# A nanobody on the helical face of an LpdD-like protein

The surface we are looking at is mostly helix: a patch of nonpolar side chains, bordered by charged ones and flanked by strand and loop. It belongs to our target, an LpdD-like chaperone-like domain-containing protein from Bacillota.

Here is the target: MDERIKLTQGTGKTALNYEITPVGKDILILLTGGDAHIGCTAIGDDGRLSSYTPQSHKDDALAIPLAKKVSQNLHCVCTVVAGFHLDDITREEIAEVVANAEQGMTQVLEAIEKN

And here is the starting nanobody: QVQLVESGGGLVQAGGSLRLSCAASGLEDFLLAMAWFRRAPGKEREFVAAIFSILGLTYYADSVKGRFTISRDHAKNTVSLQMNSLRPEDTAVYYCAAEVIEPGEPKPPYTSKIYWGQGTRVTVSA

The two are predicted to dock like this:
Amino acid sequence: MDERIKLTQGTGKTALNYEITPVGKDILILLTGGDAHIGCTAIGDDGRLSSYTPQSHKDDALAIPLAKKVSQNLHCVCTVVAGFHLDDITREEIAEVVANAEQGMTQVLEAIEKN
Amino acid sequence: QVQLVESGGGLVQAGGSLRLSCAASGLEDFLLAMAWFRRAPGKEREFVAAIFSILGLTYYADSVKGRFTISRDHAKNTVSLQMNSLRPEDTAVYYCAAEVIEPGEPKPPYTSKIYWGQGTRVTVSA
């Protein structure tokens, strides 16, 4: 895979955007949605994990599973930078983001395999 | 398979503190929220606190606000409940719960399932 891959999972304000950049055999992913920012950086190393979440951000729930899963499935280093925020998010919108993140992880893995 | 295991319960005097912990295994990236519920002798199970996976939003029952703090370590799939200024009426079996969105299409209405731990007993003596 020599090209950056861009994909979006979901629609509207709960949609998640993925930019997947190859770094040799390793993978760098930018995951954003809503009011995009840098909320968590997670590094997966064939399933091993290290992460940092800046003060006042809670994006580890998005970054960590993706970094771990991609690094395990591809036996590589995968770094995910995630930033998602919506003011006044409802319980249903939280469920949408969770569902989009689950489906998006599958789409990321499939996209990498096709390239 | 999902398993939730609580720990940290025990006997404490009124005004004291305890920290409960819940270790989750078998949970995947479908987690919507983790929560603590409690059941006092002769009563129905009642909500205590919850933390959502996205944005870390927290919610508390009025009876525990300002005294209890829920927190989550996503990397370790653990949730904790710091209980301060304990009162005899906090005596109960405390249950960890996890709400998980069922795998499938990301369309409303979402189907979810709740998994429960076995509970850890907290006794607060006068």

Every structure and binding effect I describe comes from computation, not experiment. Numbering runs sequentially along each chain, without an antibody scheme. All mutations are in the binder, and each mutant is built on, and compared with, the best design so far.

## The three binding loops

We begin with Phe30Gly in CDR1, Leu55Gly in CDR2 and Tyr110Pro in CDR3. With these in place, the binder is predicted to outperform the starting design. Where Phe30 lay against target Glu102, Gly30 makes a backbone hydrogen bond to it. Gly55 gives up leucine's contacts with target Phe84 and Ile89, while Pro110 keeps target Ala95 and Ala99 but leaves Glu96. The hydrogen bond may offset the lost packing, though no mutation can take sole credit. All three carry forward.

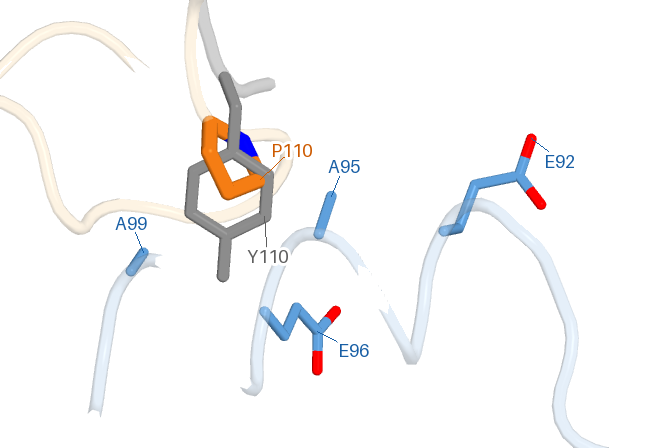
Tyr110Pro, with the old side chain gray, the new one orange, and target Glu92, Ala95, Glu96 and Ala99 blue. Each close-up shows one of several predicted models, with close polar atoms joined by dashes; a bond that most other predictions lack is treated as absent in the text.

If Phe52Glu and Ser53Ile enter CDR2, along with Glu102Asn in CDR3, binding is expected to weaken sharply. Phe52 rests on target Arg91 and Ile94, whereas the other two positions only graze the surface. The mutant cannot be placed reliably, so I can only infer that a carboxylate replaces the ring poorly, even beside an arginine.

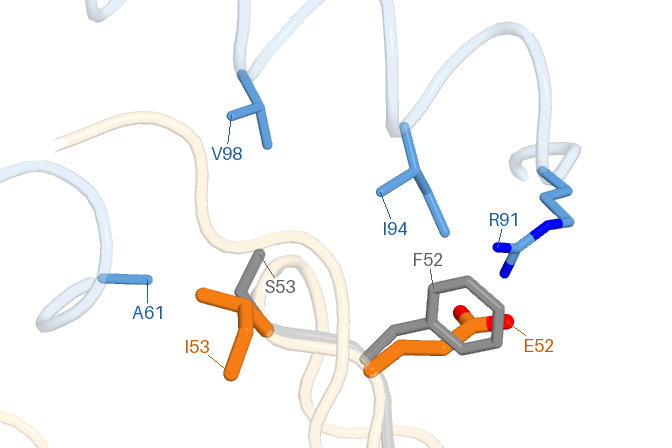
Phe52Glu and Ser53Ile, with target Ala61, Arg91, Ile94 and Val98.

Next come Leu31Val in CDR1 and Ile101Val and Pro108Gly in CDR3. The computed verdict is severe impairment. Beforehand, Ile101 covers target Ala95, Val98 and Ala99, while Leu31 and Pro108 hardly reach the target. Afterwards there is no trustworthy pose. Trimming these side chains may unsettle the loops, but the contacts don't identify a cause.

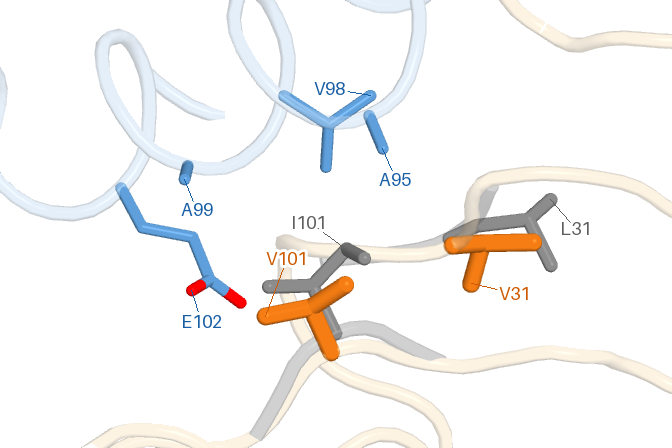
Ile101Val and Leu31Val, overlaid on the earlier pose, with target Ala95, Val98, Ala99 and Glu102.

## The nonpolar patch and its charged border

The mutant combining Phe52Asn, Ile54Leu and Pro103Ile loses a great deal of predicted affinity. In CDR2, Leu54 meets the same target residues as isoleucine: Leu62, Phe84, Ile94 and Val97. CDR3 position 103 stays marginal. Asn52, however, loses target Arg91 and only brushes Ile94, making the missing ring our likeliest suspect.

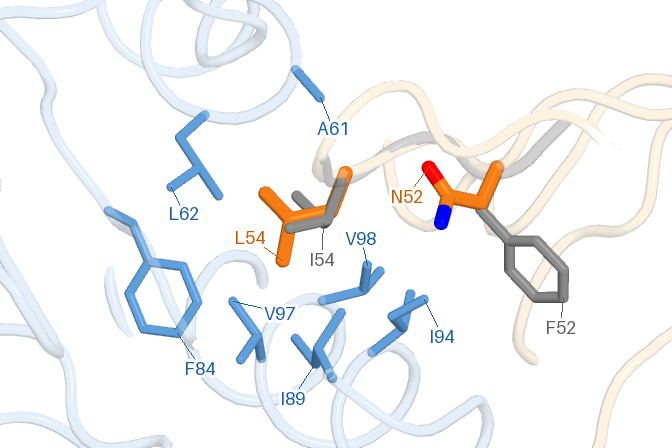
Ile54Leu and Phe52Asn, with target Leu62, Phe84, Ile94 and Val97.

Carrying Leu57Ile in CDR2, the modelled complex appears about as stable as the best design so far. Leucine skims target Ile89 and Ile94; isoleucine settles against Ile89, and binder Ile54 picks up target Val98. The added contact brings no clear benefit, so we keep leucine.

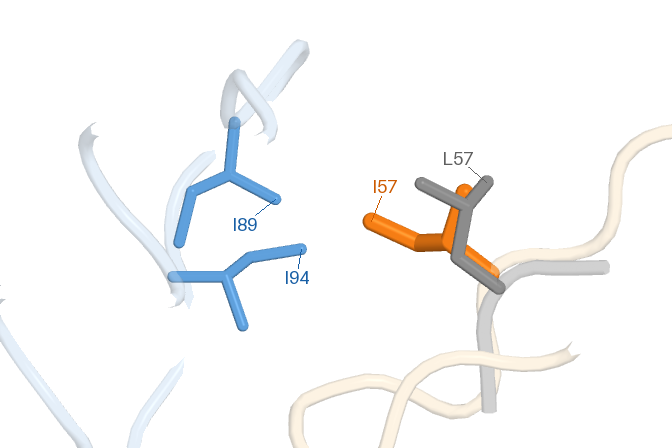
Leu57Ile, with target Ile89 and Ile94.

With Asp29Arg, Ser53Met and Glu99Trp in place, the binder is predicted to fall far behind the best design so far. In that design, CDR1's Asp29 touches target Met105 and forms a salt bridge with Lys69, CDR3's Glu99 pairs with target Arg91, and Ser53 makes little contact. The mutant has no dependable pose. Removing both acids while adding three bulky side chains is a plausible reason.

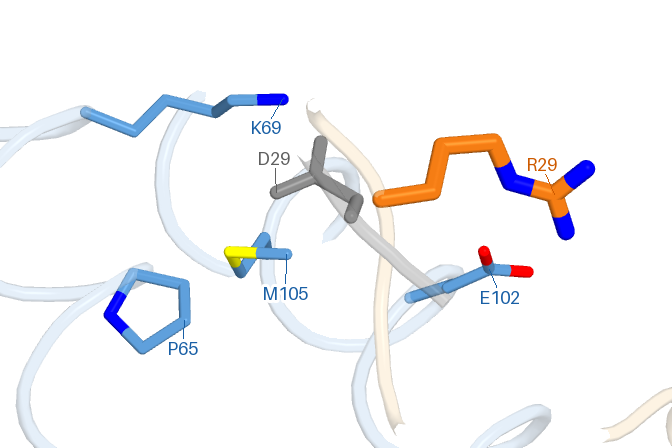
Asp29Arg, overlaid on the earlier pose, with target Pro65, Lys69, Glu102 and Met105.

If Ile54Phe is introduced alone, binding is expected to weaken. The ring keeps target Leu62, Phe84, Ile94 and Val97, and even adds Lys58 and Ile89. Contacts alone don't explain the loss; perhaps a broad, flat ring fits this patch less comfortably than a branched chain.

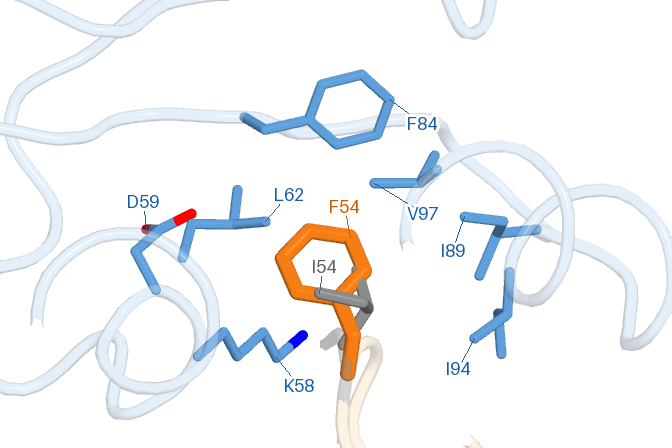
Ile54Phe, with target Lys58, Leu62, Phe84, Ile89, Ile94 and Val97.

For Glu99Gln, the computed verdict is impairment. Glutamine has nearly glutamate's shape but no charge. The salt bridge to target Arg91 disappears, leaving this position without a lasting partner. Binder Tyr59 now leans on that arginine, and binder Ile101 loses target Ala95. This single mutation is good evidence that the charge matters.

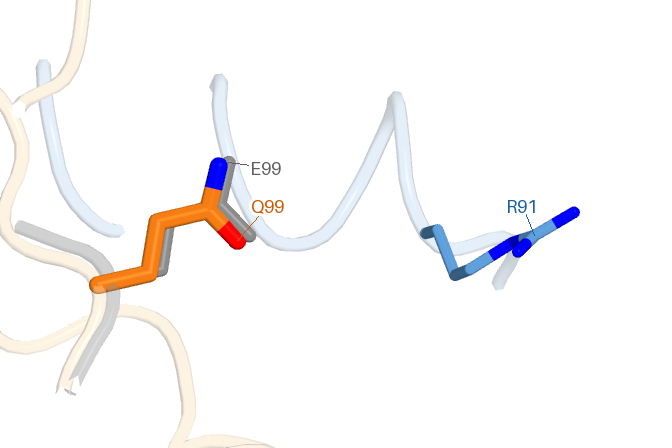
Glu99Gln, with target Arg91.

## Along the helices

The mutant with Asp29Ser, Ile101Val and Ser112Thr gains predicted affinity. Position 29 trades target Lys69 and Met105 for packing against Pro65 and a hydrogen bond to Glu102, so this salt bridge appears dispensable. Val101 keeps isoleucine's partners, and CDR3's Thr112 just reaches target Arg91, where serine had no steady contact. Valine at 101 is evidently tolerable in this company, although we cannot apportion the gain. All three carry forward.

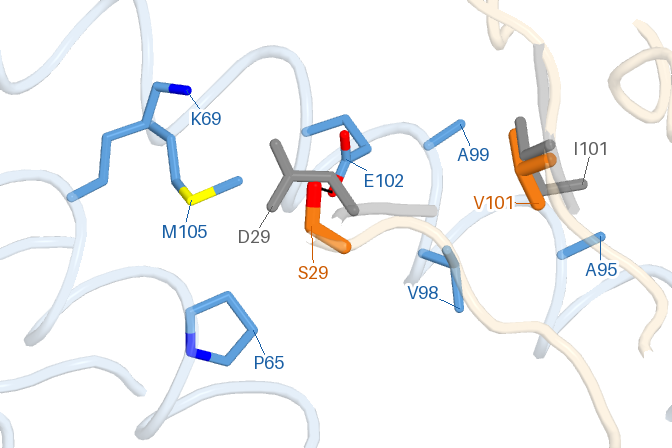
Ile101Val and Asp29Ser, with target Pro65, Lys69, Ala95, Val98, Ala99 and Glu102.

Carrying Leu32Glu, Val101Met and Pro110Glu, the modelled complex appears far less stable than the best design so far. CDR1's Leu32 normally covers target Ile94 and Ala95, with Val101 and Pro110 along the same helix. No convincing pose emerges for the mutant. Burying carboxylates is probably costly here, and Glu110 may also repel target Glu96, which the proline now contacts.

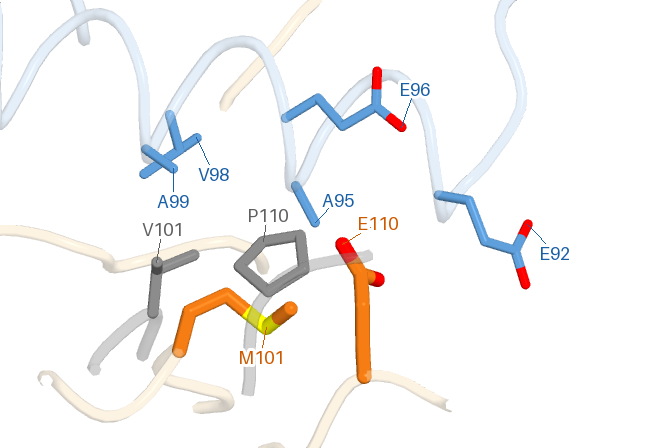
Pro110Glu and Val101Met, overlaid on the earlier pose, with target Glu92, Ala95, Glu96, Val98 and Ala99.

With Phe52Tyr, Leu57Ile and Pro108Gly in place, the binder is predicted to do much worse than the best design so far. It also sits differently. Position 52 leaves target Arg91 and Ile94 for Ala61, Ile64 and Pro65. Ile57 lands on target Pro65, Lys68 and Lys69, and the previously unengaged position 108 makes a backbone-to-backbone hydrogen bond with target Asp88. Since Leu57Ile alone is neutral, I suspect the other mutations, or the combination.

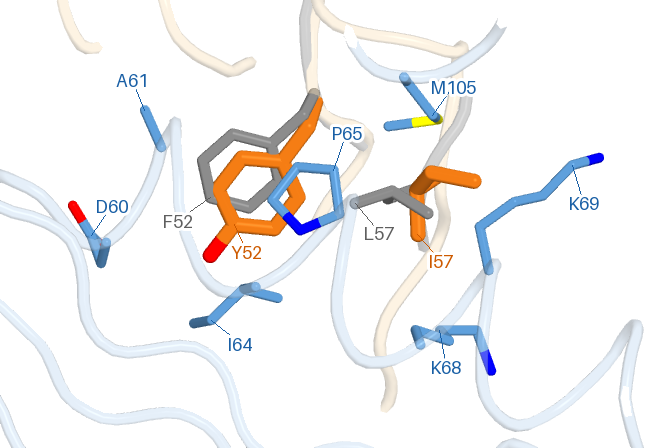
Phe52Tyr and Leu57Ile, with the old binder overlaid on the new pose, beside target Ala61, Ile64, Pro65, Lys68 and Lys69.

If Ser29Tyr, Leu31Val and Thr112Asp are introduced, binding is expected to weaken greatly. The mutant's placement is uncertain. Tyrosine may be too large for serine's spot by target Pro65 and Glu102. The other two positions had only glancing contacts, although Leu31Val has now appeared in two large losses and might disturb CDR1's shape.

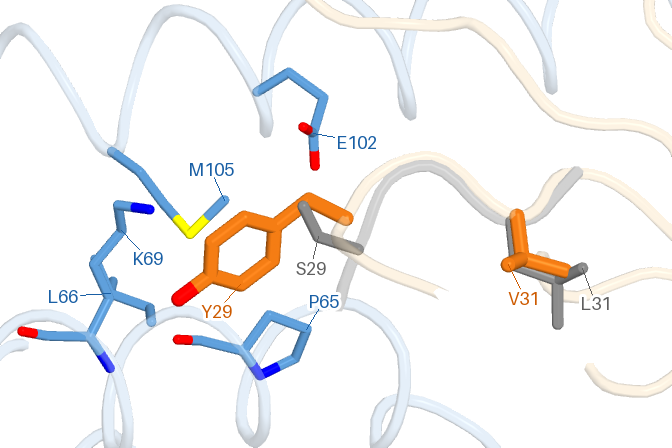
Ser29Tyr and Leu31Val, overlaid on the earlier pose, with target Pro65, Leu66, Lys69, Glu102 and Met105.

Now take Glu28Thr, Phe52Tyr and Pro110Tyr. The computed verdict is heavy impairment. CDR1 position 28 loses a faint contact with target Pro65. Tyr52 retains target Arg91 and Ile94, even hydrogen bonding to the arginine, but the pose shifts. Binder positions 101 and 110 both lose target Ala99, and binder Gly104 and Pro106 let go of target Gln103. The new hydrogen bond seems poor compensation for a loosened CDR3.

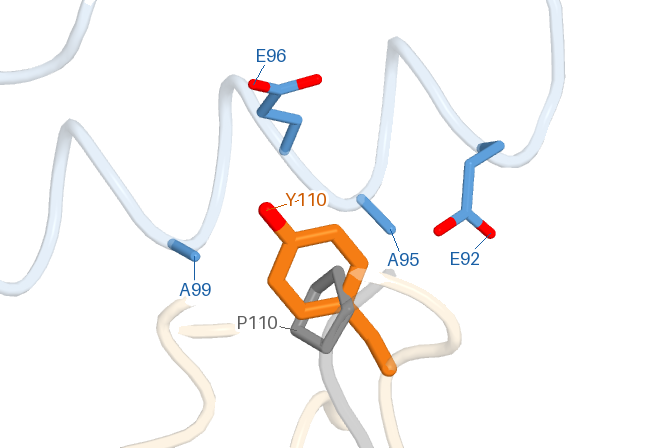
Pro110Tyr, with target Glu92, Ala95, Glu96 and Ala99.

## The strand and loop beside CDR2

The Gly55Gln mutant gains predicted affinity. Glycine merely brushes target Lys58, whereas glutamine lies against target His85 and Ile89 and hydrogen bonds to the backbone of Leu86. Here one mutation earns the credit, probably because it combines reach with a polar group suited to exposed backbone. It carries forward.

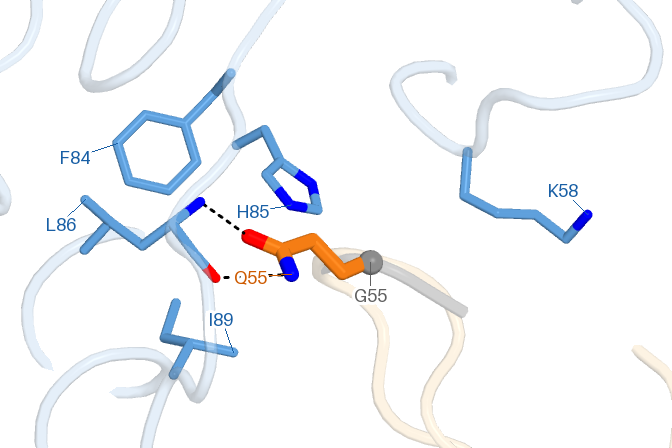
Gly55Gln, with target Lys58, Phe84, His85, Leu86 and Ile89.

Carrying Phe52Val, Gln55Tyr and Pro108Lys, the modelled complex appears much less stable than the best design so far. Tyr55 preserves glutamine's contacts, hydrogen bond included, and adds target Phe84, which binder Ile54 loses. Val52 keeps target Ile94 but not Arg91. Position 108 loses the contact that proline now makes with target Glu96, and binder Pro106 leaves target Ala99. The missing ring at 52 may again contribute, but the losses are spread out.

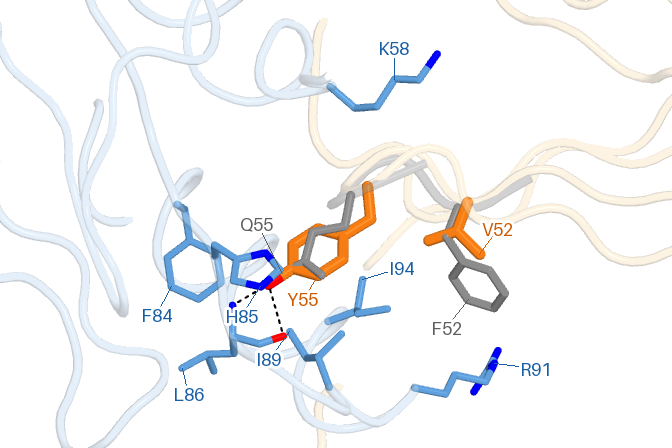
Gln55Tyr and Phe52Val, with target Phe84, His85, Leu86, Ile89, Arg91 and Ile94.

## The whole interface

Our best design overall carries Asp29Ser, Phe30Gly, Leu55Gln (by way of glycine), Ile101Val, Tyr110Pro and Ser112Thr. Its interface is confidently modelled, and it is predicted to bind far better than the starting nanobody.

Here is its sequence: QVQLVESGGGLVQAGGSLRLSCAASGLESGLLAMAWFRRAPGKEREFVAAIFSIQGLTYYADSVKGRFTISRDHAKNTVSLQMNSLRPEDTAVYYCAAEVVEPGEPKPPPTTKIYWGQGTRVTVSA

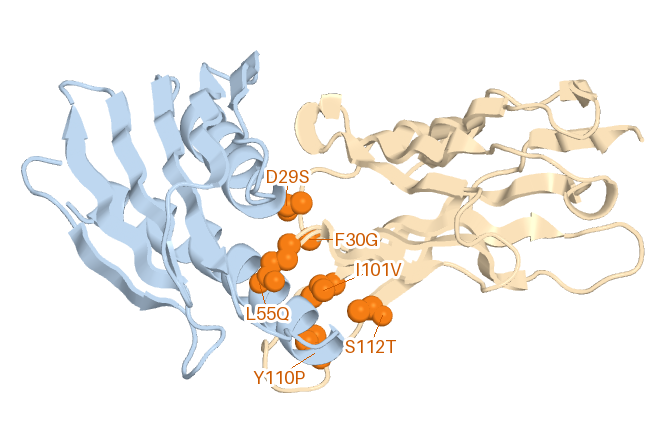
The final complex, with the target pale blue, the binder pale orange, and side chains that differ from the start as orange spheres.

So what does this target want? The predictions favor a nonpolar centre, with binder Leu32, Phe52 and Ile54 gathered around target Ile94. Every mutant replacing Phe52 fares much worse, though none changes it alone. They also favor an acid at binder position 99, facing target Arg91, and compact CDR3 side chains along the helix: Val101, Pro106, Pro108 and Pro110.

At the edges, they favor hydrogen bonds, from small binder residues at 29 and 30 to target Glu102, and from binder Gln55 to the backbone of target Leu86. They argue against phenylalanine at binder position 54 and against neutralizing position 99. More tentatively, because those mutations come in groups, they advise avoiding acids at 32 and 110, bulk at 29, and the replacement of Leu31 or Pro108.